Nanobody substitutions against a Streptosporangiales DNA-binding protein

Target, a DNA-binding protein from Streptosporangiales: MPARRLVTALVRPPLRLDAGRVHGPGLPPPVVAAVDRLRAELAEAPFRAPTADRLGELGLTPPVLAVAERAGTILRLPGDIVLLPGADRAALRVLHDLPQPFTVGRAREALDAPRRVTIALLEHLHRQGRTERLPEGHRVPEDEQPGD

Starting nanobody, numbered sequentially along the chain: QVQLVESGGGLVQTGGSLRLSCAASGRTNILGVMGWFRQAPGKEREFVSSINLYEGNTFYANSVKGRFTISRDNAKNTVYLQMNSLKAEDTAVYYCAAVFVIPLNPRAPSEYTYWGQGTQVTVSS

All structures and binding outcomes here are computed predictions that have not been checked by experiment.

1. Q: What is the predicted binding outcome of F100->I + Y114->N in the binder's CDR3? A: A reduction, so the starting nanobody remains the baseline. Originally, F100 rests on target P46, while Y114 lies against target E44 and hydrogen-bonds to it. The variant cannot be placed reliably, suggesting that one or both rings help seat the loop.

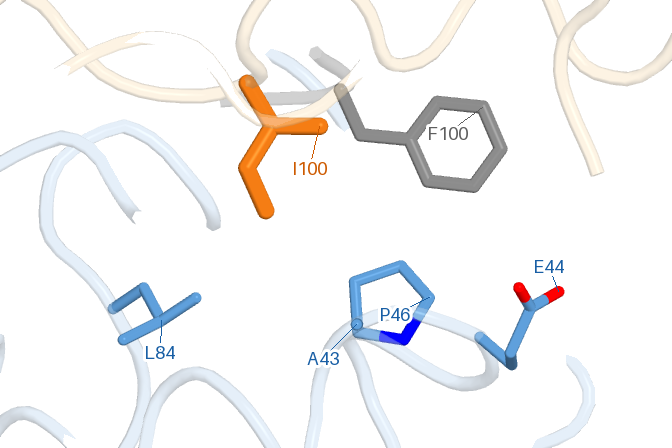
F100->I near target E44 and P46, with the old side chain gray, the new one orange and target residues blue. Here and below, any dashes link polar atoms that lie close in one sampled model; the text counts only contacts that most of the models share.

2. Q: Is V101->W in CDR3 predicted to improve on the baseline? A: Yes, an improvement, and it is carried forward. Valine contacts only target L84, whereas tryptophan also reaches R39 and A43, so its broader surface probably helps. The binder shifts, adding hydrogen bonds from its Y54 to the backbone of target A90 and between the backbones of its I102 and target P85.

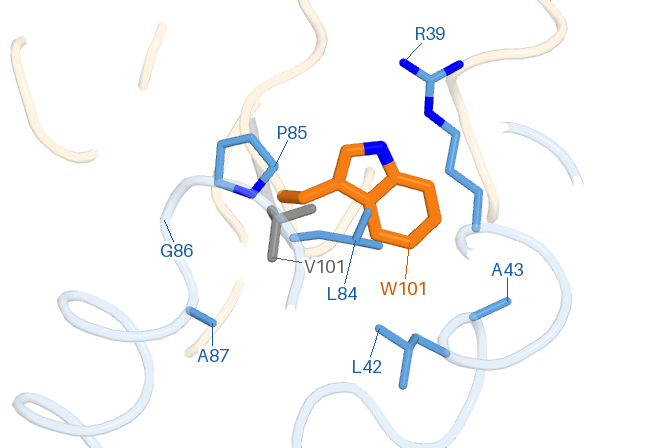
V101->W beside target R39, A43 and L84.

3. Q: Should I30->Y + E111->Y be expected to gain binding? A: No, the predicted loss is large. In the baseline, CDR1 residue I30 sits against target F47 and A90, and CDR3 residue E111 forms a salt bridge with target R39. The variant has no dependable bound model. Crowding at position 30 or loss of the charge pair could be responsible.

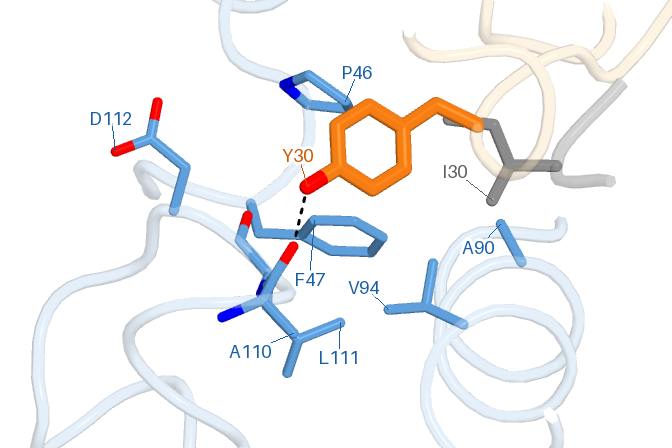
I30->Y near target F47 and A90.

4. Q: What is the computed binding outcome of R27->Q + L104->I? A: A large reduction. In CDR1, R27 hydrogen-bonds to the backbone of target L111, but the shorter, neutral glutamine finds no lasting partner. CDR3 position 104 moves from target T73 to G72, and the backbone of binder L53 loses its hydrogen bond to target R93. The lost bonds may matter, though this design cannot separate the two substitutions.

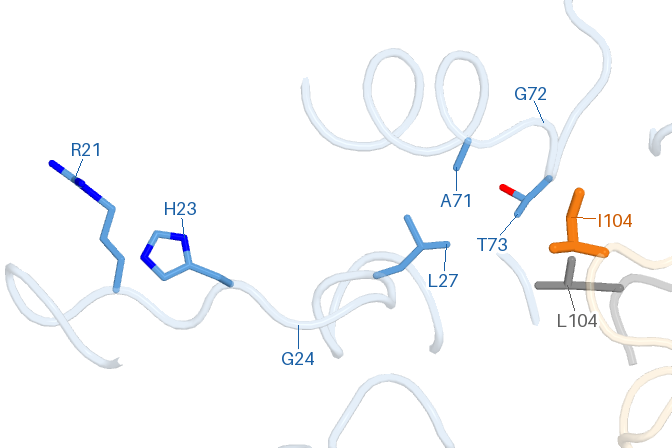
L104->I beside target G72 and T73.

5. Q: Is Y54->F + W101->Y predicted to improve on the baseline? A: Yes, a large improvement, and both are kept. Without its hydroxyl, CDR2 residue 54 gives up the hydrogen bond to target A90, yet still lies against R89, A90 and R93 and adds G86. Y101 leaves target A43, keeps R39 and L84, and now hydrogen-bonds to R39. The binder also resettles: among other changes, its F100 gains target L42 and its N29 loses a bond to target D97. A hydroxyl may be more useful at 101 than at 54, but neither substitution is tested alone.

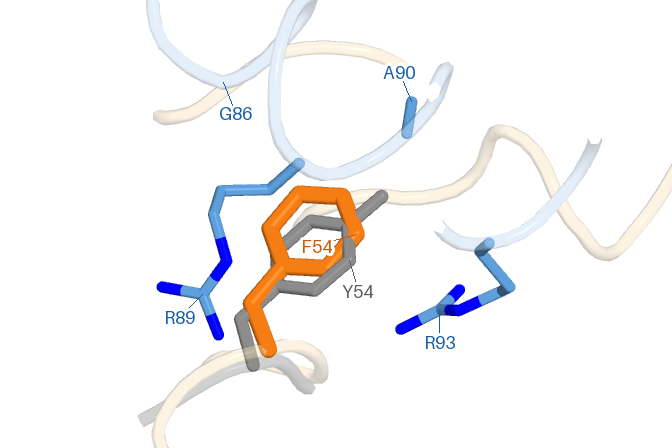
Y54->F beside target G86, R89, A90 and R93.

6. Q: Should F100->Y + R107->L in CDR3 be considered a predicted gain in binding? A: No, it is modelled to lose binding. F100 touches target L42, A43, P46 and L84, while tyrosine keeps only A43 and P46 in a shifted pose. Neither residue at 107 holds a stable contact. A hydroxyl may suit this nonpolar patch poorly, although an indirect effect from 107 remains possible.

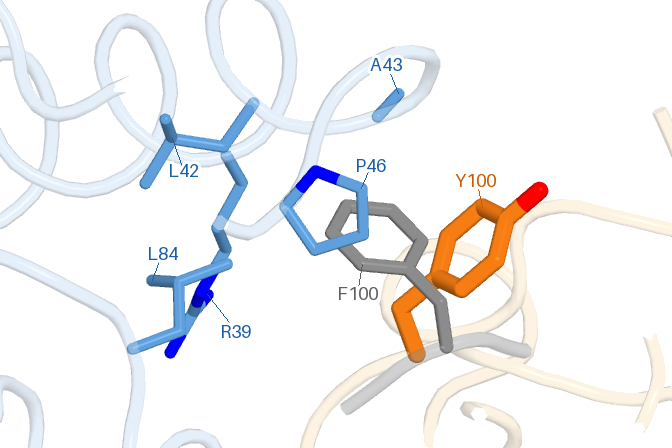
F100->Y near target L42, A43, P46 and L84.

7. Q: What is the predicted binding outcome of I30->A + G32->V in CDR1? A: An improvement, and both join the baseline. Alanine keeps target F47 but lets go of P46, and valine reaches target G86 where glycine had no consistent contact. Binder N29 gains target V94 and regains its bond to D97. Target R93 now hydrogen-bonds to the backbone of binder N74 instead of L31 and L53. Redistributing bulk plausibly lets the loop settle better.

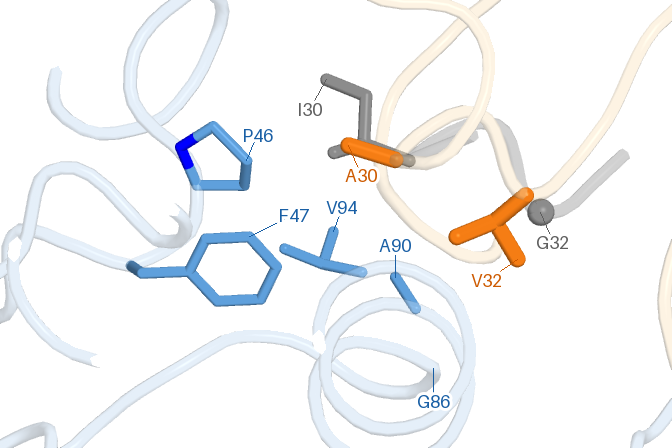
I30->A + G32->V near target P46, F47 and G86.

8. Q: Is A30->M + Y101->M predicted to improve on the baseline? A: No, a large step backward. M30 extends beyond target F47 to P46, V94 and L111, and M101 retains target R39 and L84. However, the binder moves. Its L31 regains a bond to target R93, but its N74 and N77 lose theirs, and its R27 loses the bond to target L111. The extra nonpolar contact apparently cannot offset this rearrangement or the missing ring at 101.

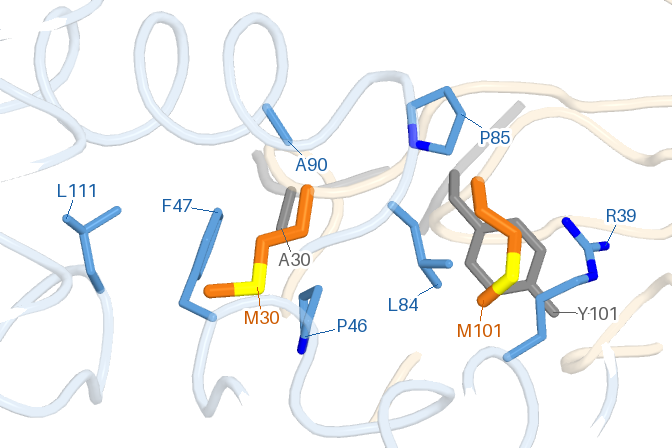
A30->M + Y101->M near target R39, F47, L84 and L111.

9. Q: Should F54->L + Y101->E be expected to gain binding? A: No, predicted binding drops sharply. In the baseline, F54 covers target R89, A90, R93 and P146, and Y101 lies against target R39 and L84. No trustworthy pose emerges for the variant. Glutamate might seem a natural partner for R39, but it is probably a poor replacement for a ring beside nonpolar L84.

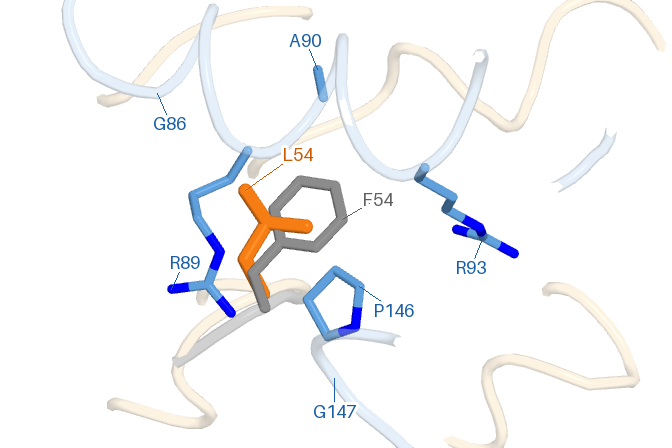
F54->L laid onto the baseline's pose, near target R89, A90, R93 and P146.

10. Q: What is the modelled binding outcome of A30->P + F54->L? A: No meaningful shift, so the baseline stays. Position 30 trades target F47 for A90, R93 and V94, while L54 keeps target R89, A90 and R93 but misses P146. Binder R27 swaps its bonds to the target backbone at A110 and L111 for one at A43. Leucine seems tolerable at 54, which points toward Y101->E as the main problem in design 9.

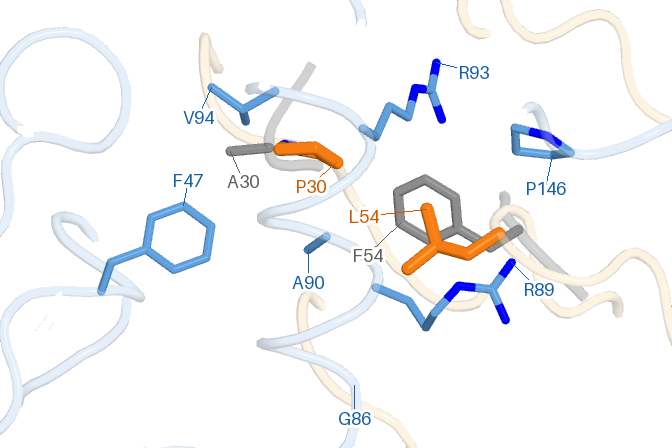
A30->P + F54->L near target F47, A90, R93 and V94.

11. Q: Is L104->I alone predicted to improve on the baseline? A: No, it is roughly equal and is not adopted. Leucine contacts target P14 and R39, whereas the similarly sized isoleucine settles on T73. This tolerance makes R27->Q the likelier cause of the loss in design 4, although the baseline differs.

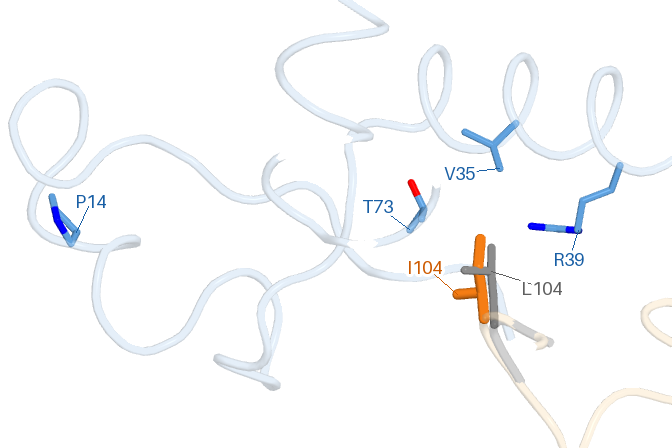
L104->I among target P14, R39 and T73.

12. Q: Should F100->L be considered a predicted gain in binding? A: No, it brings a large predicted loss. Both side chains contact target E44 and P46. As the pose adjusts, binder Y114 gains target E44 and binder T113 loses target A43. These contacts do not explain so large a drop, though the ring's flat shape may matter.

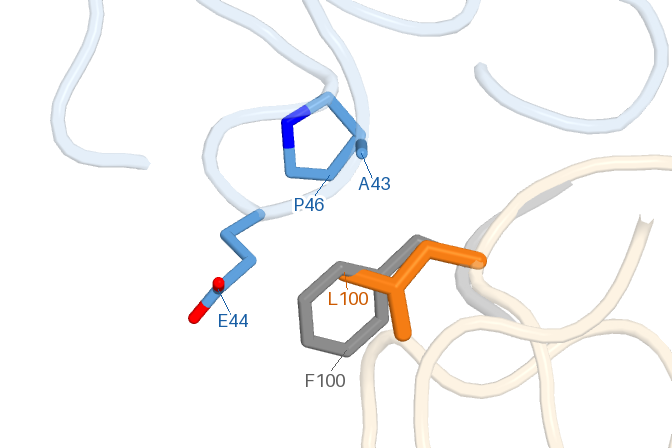
F100->L beside target A43, E44 and P46.

13. Q: What is the predicted binding outcome of E55->Y in CDR2? A: A large reduction. Glutamate only grazes target R89, and tyrosine lies more fully against it, but the pose changes and binder N77 loses its hydrogen bond to target R93. The negative charge may help near these arginines even without close contact.

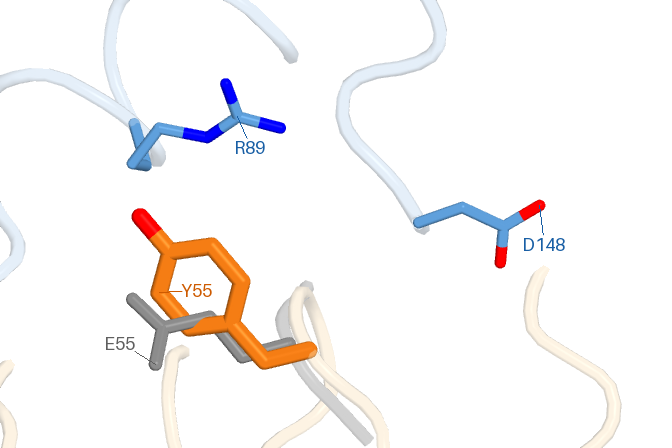
E55->Y near target R89 and D148.

14. Q: Is L104->E + Y114->A predicted to improve on the baseline? A: No, a large step backward. L104 rests against target P14 and R39, while Y114 only brushes target A43 and E44. The variant's placement is uncertain. A charge at 104 may spoil a nonpolar contact, or removing the ring at 114 may leave CDR3 less well supported.

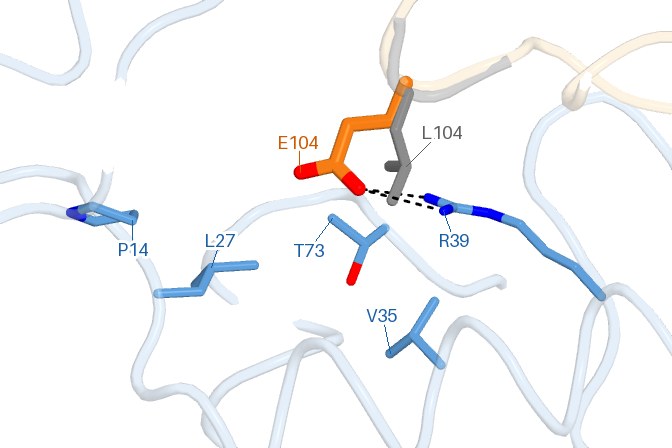
L104->E near target P14, V35 and R39.

15. Q: Should N29->D + Y101->M be expected to gain binding? A: No, it is predicted to lose heavily. N29 touches target R93 and V94 and hydrogen-bonds to D97, while Y101 covers target R39 and L84. The variant yields no reliable complex. Aspartate lacks asparagine's hydrogen-bond donor and could repel D97, but Y101->M, also present in design 8, may contribute.

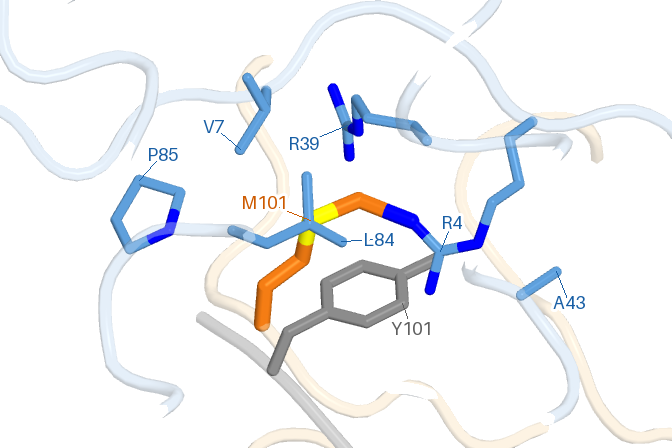
Y101->M near target R39, A43 and L84.

The best overall is design 7, which carries I30->A + G32->V + Y54->F + V101->Y and is predicted to bind far better than the starting nanobody.

Its sequence: QVQLVESGGGLVQTGGSLRLSCAASGRTNALVVMGWFRQAPGKEREFVSSINLFEGNTFYANSVKGRFTISRDNAKNTVYLQMNSLKAEDTAVYYCAAVFYIPLNPRAPSEYTYWGQGTQVTVSS

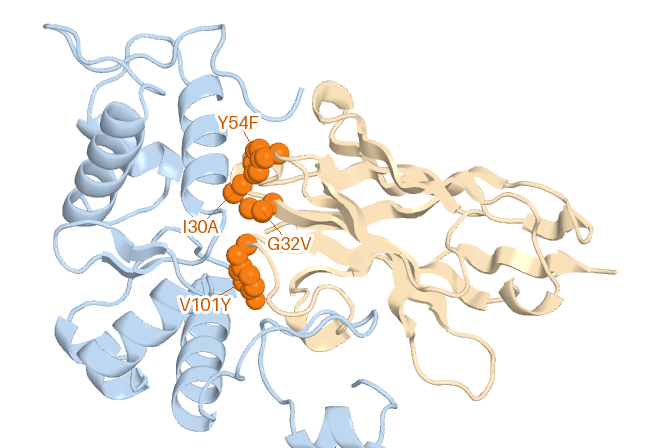
The final complex, with the target pale blue, the binder pale orange and side chains that differ from the start as orange spheres.

In CDR3, the predictions favor two aromatic residues: phenylalanine at 100 against target E44 and P46, and a ring at 101, tyrosine in the best design, against target R39 and L84. Single substitutions support the value of both rings. Around them, binder I102 pairs its backbone with target P85, binder E111 forms a salt bridge with target R39, and position 104 accepts leucine or isoleucine.

In CDR1 and CDR2, the predictions favor a compact residue at 30 together with valine at 32, a nonpolar side chain at 54 along target R89, A90 and R93, and glutamate over tyrosine at 55. They also favor keeping the binder's hydrogen bonds, from R27 to the target backbone, from N29 to target D97, and from framework N74 and N77 to target R93.

The models argue against leucine at 100 and tyrosine at 55. With less certainty, because these substitutions come in pairs, they also disfavor bulky residues at 30, acidic residues at 29, 101 or 104, and replacing R27 or E111. A side chain that touches more of this target can still lower predicted binding, so the contacts lost elsewhere deserve equal attention.